The target is a transglycosylase SLT domain-containing protein from a Verrucomicrobiales bacterium.

Target sequence: MIQKAKPRGSAIVTNFTSAARPRARLSCSTSSPTRRRNRTWPSANPAWPSAWPRNWPPGGNRAAPAPPATIIDVRRRRPKRRWLRWLLLLIVIDAAAFYWWWNNQVERRYNGIIRDAAAEFGVEHALIKAVIWQESRFDEKAVGQAGEIGLMQLMELAAFEWADEHGVHDFEYAHVFDPRTNILAGTYYLKTRLARYPRADDPLPYALADYNAGRAHVLRWAKEAARTNSALFLQNMDYPGTRRYIDQVTQRRDHYR

Starting nanobody, numbered sequentially along the chain: QVQLQESGGGLVQPGGSLRLSCAASGSISSDDYVGWYRQAPGKQREPVAISPDEDNTVYAEPVKGRFTISRDNAQNKVYLQMNSLKPEDTAVYYCWLVRMSSLTASWGQGTQVTVSS

Computed backbone of the complex, before any changes:
Amino acid sequence: MIQKAKPRGSAIVTNFTSAARPRARLSCSTSSPTRRRNRTWPSANPAWPSAWPRNWPPGGNRAAPAPPATIIDVRRRRPKRRWLRWLLLLIVIDAAAFYWWWNNQVERRYNGIIRDAAAEFGVEHALIKAVIWQESRFDEKAVGQAGEIGLMQLMELAAFEWADEHGVHDFEYAHVFDPRTNILAGTYYLKTRLARYPRADDPLPYALADYNAGRAHVLRWAKEAARTNSALFLQNMDYPGTRRYIDQVTQRRDHYR
Amino acid sequence: QVQLQESGGGLVQPGGSLRLSCAASGSISSDDYVGWYRQAPGKQREPVAISPDEDNTVYAEPVKGRFTISRDNAQNKVYLQMNSLKPEDTAVYYCWLVRMSSLTASWGQGTQVTVSS
Repeated sequence: MIQKAKPRGSAIVTNFTSAARPRARLSCSTSSPTRRRNRTWPSANPAWPSAWPRNWPPGGNRAAPAPPATIIDVRRRRPKRRWLRWLLLLIVIDAAAFYWWWNNQVERRYNGIIRDAAAEFGVEHALIKAVIWQESRFDEKAVGQAGEIGLMQLMELAAFEWADEHGVHDFEYAHVFDPRTNILAGTYYLKTRLARYPRADDPLPYALADYNAGRAHVLRWAKEAARTNSALFLQNMDYPGTRRYIDQVTQRRDHYR
Repeated sequence: QVQLQESGGGLVQPGGSLRLSCAASGSISSDDYVGWYRQAPGKQREPVAISPDEDNTVYAEPVKGRFTISRDNAQNKVYLQMNSLKPEDTAVYYCWLVRMSSLTASWGQGTQVTVSS
């Protein structure tokens, strides 16, 4: 759609796209075990001491001796607490360094395409990158509940708006899985939303609300003084998810500057 | 181009269950995008349940908790288990597959699901 007819509720999309690589899928199989009786099986009752053959020697209980684990544990001495603390510290440092490196690689993957789109459409590159981060966490295969596809979470109508305007032959919606196509079409869509609010003191909140929730809702919030006063526009907004979306994109854009 | 054929639709009472099946004429790769869409009379086609790859699923809000998408890549089939059906679920249900290696897409011809007392 040129405007998103449904409020996306940025929480749904952000849950899919927040730090996707380091995050496990939230509700996948984590709650499968409903087993309240955590004793699976018995329990092997007494059979588990397989050391009791029927022909136990006379004169002796053949119960296995206590496991030698006590000998090993005592003789090996407990791990030194200082050594374990240093090992834990190294693990935490290595994990933090890997996480920082991984996030940096993910965020840089599309910089060339983002720069090209920014130059073509006159949209600030940091804003494009912030929208990509917010919509998909740089997952080119991300899919939203309304069928939005890819890095900028494009709806079919938004993708065809770009394709029609730019004479893209044989265009199909599935083509927006391609990162360049997605970023070009999404940046054009973002450009057209920015251009809709020339009277505003700051068109960005209106454009992001338009991008996320759709024009009908923006017009409802942009009444009277709120048409030009973005602080009043944000105050009028009754979708907490869209307000959070605007805040998160704006903060992330400032981070990428 | 992969051809898709849906089956398993029909008439069911409210609260009932149906299982739709989508048979693909070619192999379904683990990273291929498959999904179920529906179109009620007079409405636009809308997504219902999507499996963007073999490890992930996405559900439209009205069907979350009631419908389950699954795939059997070995048999080249995609399923939609629909439980607790409501009259609002009455629609033609379509399967959509995107071959991710070539970004080519196919739609099925659709199967009618009618939920009515």

All structures and shifts in binding described here are computed predictions, not experimental observations.

The first variant, S29F+N56R, ranks about level with the starting nanobody. In CDR2, R56 forms a salt bridge with target D139 where the asparagine had no stable partner, while CDR1 position 29 makes no lasting contact as either residue. The nanobody also moves, and its W96 loses target I149, which may offset the new charge pair. Neither change is kept.

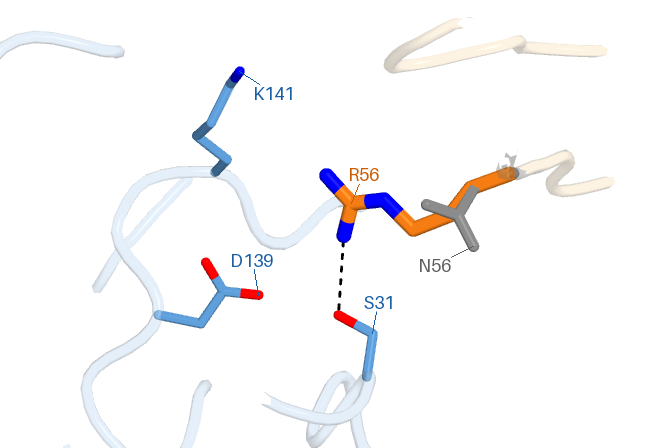
N56R near target S31, D139 and K141, with the old binder overlaid on the new pose; the old side chain is gray, the new one orange and the target blue. Dashes in these pictures mark polar contacts in a single prediction; the text counts only contacts that most of the models share.

Y33F+V58I ranks higher. Position 33 in CDR1 lies against target V143 and F177 with or without its hydroxyl, so that group appears dispensable. In CDR2, the larger I58 keeps target Q145 and trades F16 for V143 as the nanobody resettles. A better nonpolar fit around target V143 is plausible, though either change could be responsible. This becomes the working design.

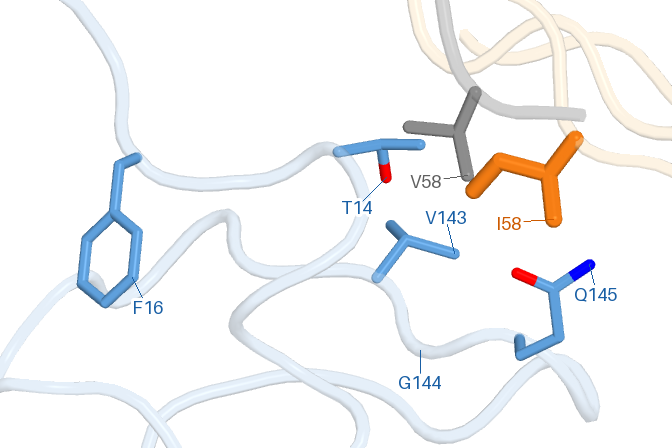
V58I with target T14, F16, V143, G144 and Q145.

Predicted affinity is far lower for Y59H+W96R, which cannot be placed reliably on the target. Y59 in CDR2 had hydrogen-bonded to target Q145 through its backbone, and W96 in CDR3 had covered target I149, Y173 and A174. Putting a charge against that largely nonpolar patch is a likely cost, but the histidine may contribute too.

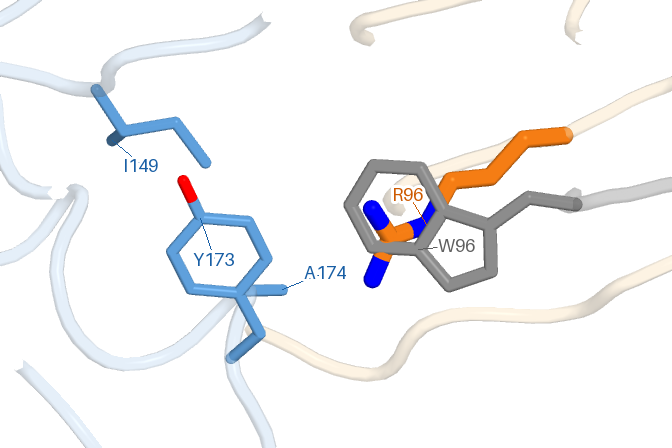
W96R with target I149, Y173 and A174.

F33V+N56R+A105E is predicted to be beneficial. The smaller V33 gives up target V143 but keeps F177, and R56 again pairs with target D139. In CDR3, where A105 only grazed the surface, E105 rests on target A174 and makes a backbone hydrogen bond to E172, at the price of bringing like charges together.

The nanobody repositions, so that its D31 and P52 both make backbone hydrogen bonds to target K141, and D31 adds a salt bridge to that lysine. Nanobody W96 leaves its patch, so those contacts are evidently not essential. Since R56 brought no net gain alongside S29F, the benefit may depend on this wider polar network. All three changes enter the working design.

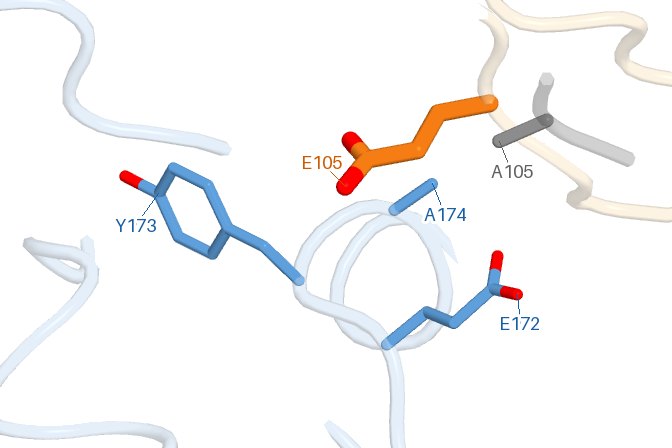
A105E beside target E172, Y173 and A174.

D53N+L103F+T104M ranks lower. In CDR3, F103 extends the leucine's contact with target D178 to H175 and F177, while M104 and, in CDR2, N53 remain peripheral. Nanobody W96 gains target F177, but P52 loses target V143 and I58 loses target Q145. The extra CDR3 contact seems to come at the expense of CDR2, and the variant is dropped.

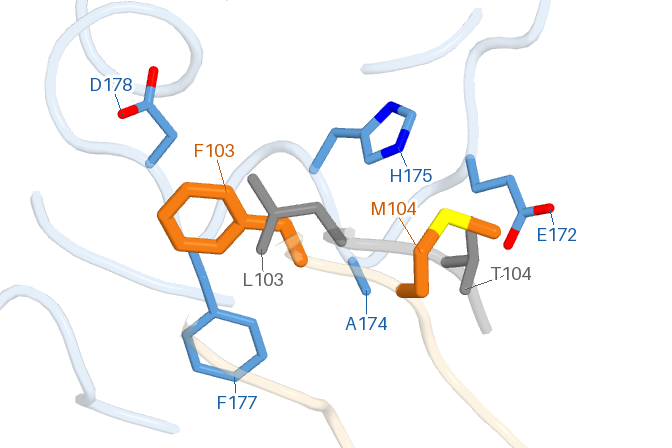
L103F and T104M with target E172, A174, H175, F177 and D178.

The combination D31G+V98P+L103V is predicted to be strongly deleterious, and no dependable binding arrangement emerges. Glycine removes the carboxylate that paired with target K141. Proline constrains the CDR3 backbone where V98 sat against target A174 and F177, and valine shortens the side chain that reached target D178. Any of these could account for the loss.

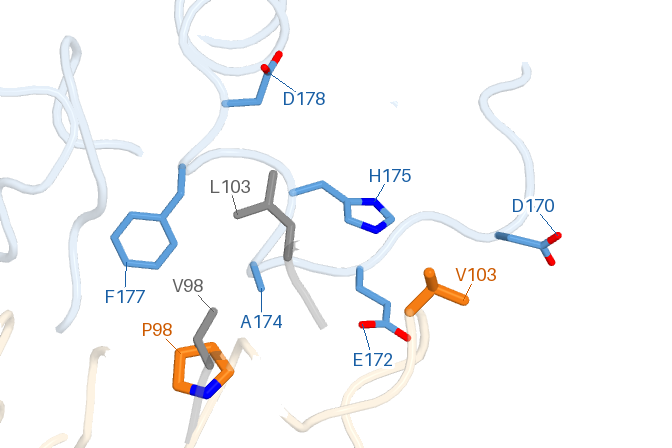
L103V and V98P overlaid on the earlier pose, with target D170, E172, A174, H175, F177 and D178.

R56L+I58Q+E105F also ranks far lower, with its position on the target unresolved. Leucine cannot form the salt bridge to target D139, glutamine alters the side chain that met target Q145, and phenylalanine brings a bulky ring to the site beside target E172 and A174. Relieving the like-charge pairing there is not enough to rescue this combination.

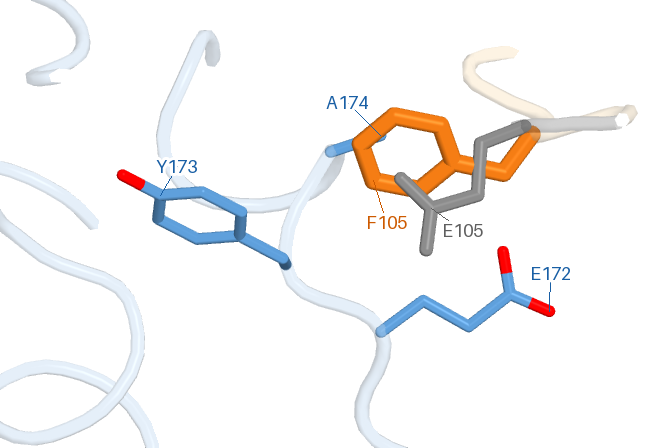
E105F overlaid on the earlier pose, with target E172, Y173 and A174.

With R56W+Y59G+L103Y, predicted affinity is again much lower. W56 forfeits the bridge to target D139 and finds no stable substitute, while G59 merely brushes target F16 instead of Q145. Y103 spreads over target H175, F177 and D178, as phenylalanine did. There are scattered gains as the nanobody moves, but its P52 and I58 again slip off target V143 and Q145. The lost salt bridge probably compounds that displacement.

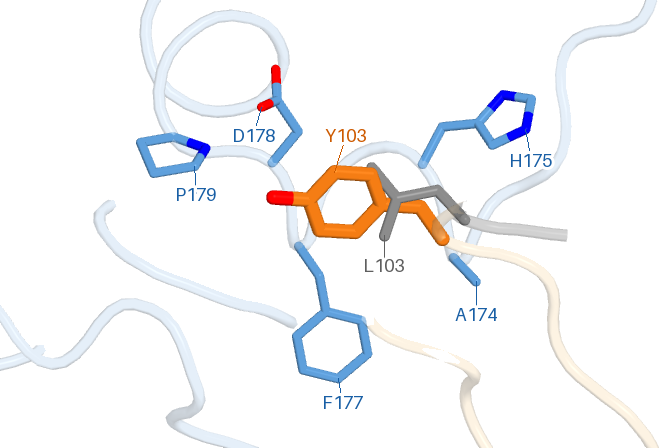
L103Y with target A174, H175, F177, D178 and P179.

I58Y+Y59W ranks below the working design. Y58 exchanges the contact with target Q145 for a hydrogen bond to D139, and W59 stays as marginal as the tyrosine was. In the altered arrangement, nanobody P52 leans on target K141 and loses V143, while W96 and L103 pick up target F177 and H175, respectively. The larger rings may prevent CDR2 from sitting closely along the target loop.

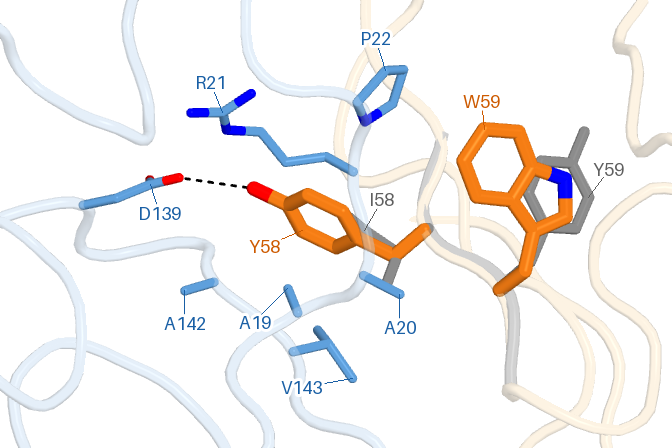
I58Y and Y59W with the old binder overlaid on the new pose, showing target residues A19 to P22, D139, A142 and V143.

V98I+T104H is predicted to be strongly deleterious. I98 retains the valine's contacts with target A174 and F177, and H104 gains a hydrogen bond to target E172, which threonine scarcely reached. The nanobody moves somewhat, but these contacts do not explain the large drop.

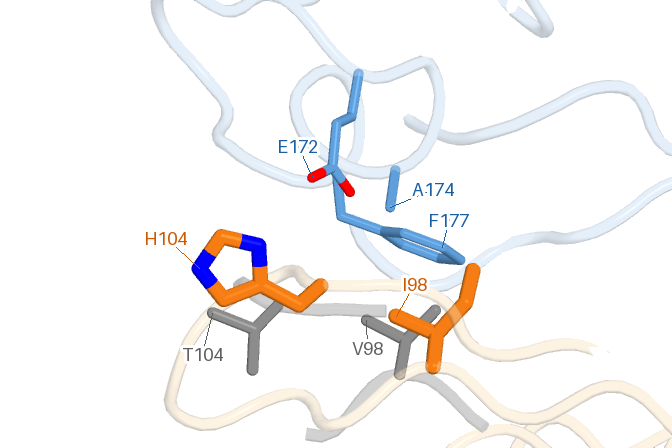
V98I and T104H with target E172, A174 and F177.

L103M+E105W ranks far lower. M103 adds target F177 to its D178 contact, and W105 covers target I149, Y173 and A174 but loses the backbone hydrogen bond to E172. Once more, nanobody W96 gains target F177 while P52 and I58 lose target V143 and Q145. Broader nonpolar contact through CDR3 appears to be a poor exchange for those interactions.

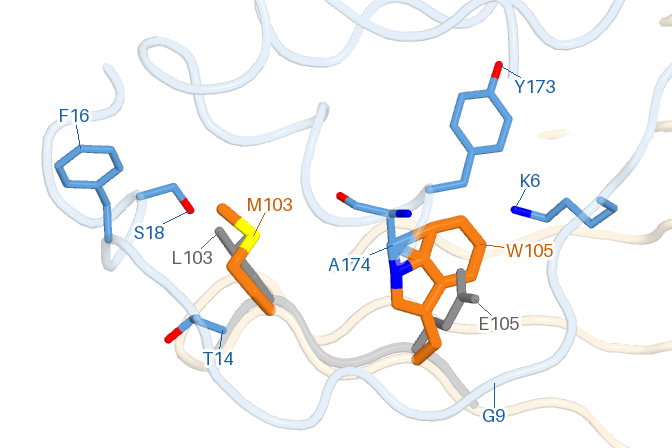
E105W and L103M with the old binder overlaid on the new pose, showing target K6, G9, T14, F16, S18, Y173 and A174.

Predicted affinity is lower for I50L+L103R. In CDR2, L50 still meets target V143. R103 lies along target F177 and D178 without forming a salt bridge to the aspartate. An unpaired charge or the altered branching at position 50 could be the cost, and the contacts do not settle which.

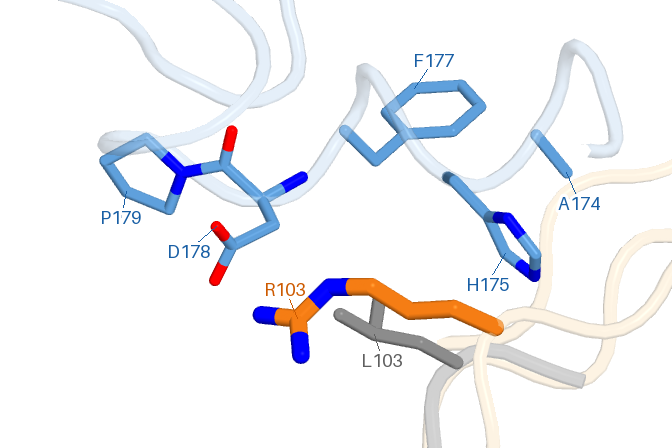
L103R with target A174, H175, F177, D178 and P179.

P52Q+L103Q+E105Y ranks much lower and yields no trustworthy complex. P52 had both touched target V143 and hydrogen-bonded through its backbone to K141, and glutamine may loosen that part of CDR2. Q103 makes the side chain next to target D178 polar, while Y105 is another aromatic beside target E172. Their separate effects are unknown.

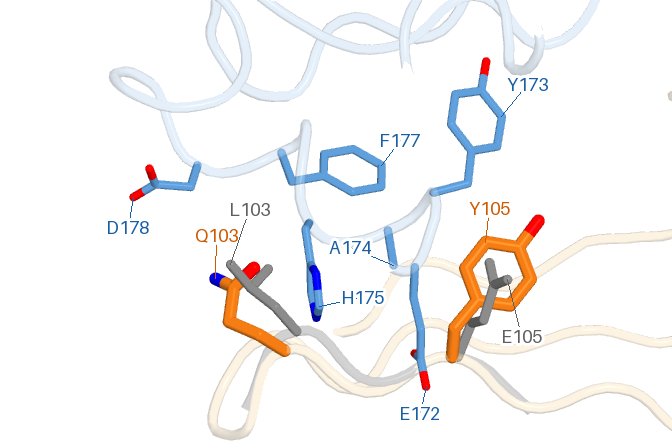
E105Y and L103Q overlaid on the earlier pose, with target E172, Y173, A174, H175, F177 and D178.

I58T+E105Q is predicted to be beneficial. T58 keeps target Q145, adds G144 and hydrogen-bonds to the backbone of V143, which isoleucine's side chain cannot do. Q105 preserves the backbone hydrogen bond to target E172 without the charge repulsion, settles against E172 and A174, and gains a hydrogen bond to the A174 backbone. With some repositioning, both neutral polar groups find partners, so either or both may supply the gain. Both are kept.

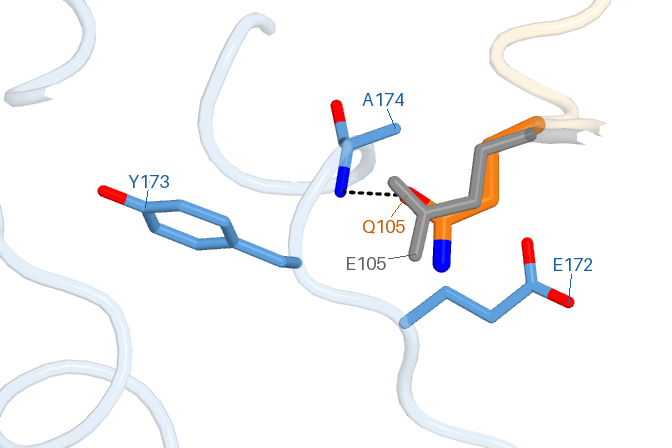
E105Q with target E172, Y173 and A174.

This design is the best overall. It differs from the start by Y33V+N56R+V58T+A105Q, ranks far higher, and has a confidently predicted interface.

Final nanobody: QVQLQESGGGLVQPGGSLRLSCAASGSISSDDVVGWYRQAPGKQREPVAISPDEDRTTYAEPVKGRFTISRDNAQNKVYLQMNSLKPEDTAVYYCWLVRMSSLTQSWGQGTQVTVSS

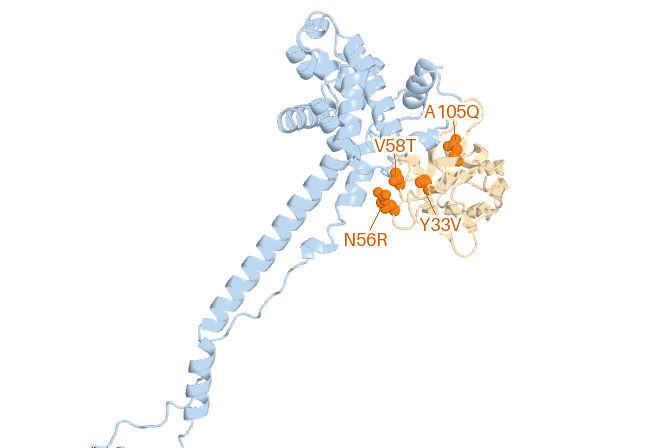
The whole final complex, with the target pale blue, the nanobody pale orange and side chains that differ from the start as orange spheres.

The predictions favor a binder that holds the target loop from D139 to G147 closely. Nanobody R56 and D31 complement the charges of target D139 and K141, I50 and P52 give nonpolar cover to target V143, and a small hydrogen-bonding T58 meets that residue's backbone. Nanobody Y59 and E61 hydrogen-bond to target Q145, while framework P47 rests on target A146 and G147, and R45 pairs with target E156.

Around target A174, F177 and D178, the favored binder side chains are aliphatic: V33, V98, M100 and L103. Beside target E172, a neutral polar Q105 fits well. Changes were always combined, so individual preferences remain inferences, but the predictions argue against aromatics at 58 or 105, arginine at 96, replacing Y59, V98 or L103, and giving up the salt bridges at 31 and 56. Above all, they disfavor added CDR3 contact that comes with CDR2 slipping off target V143 and Q145.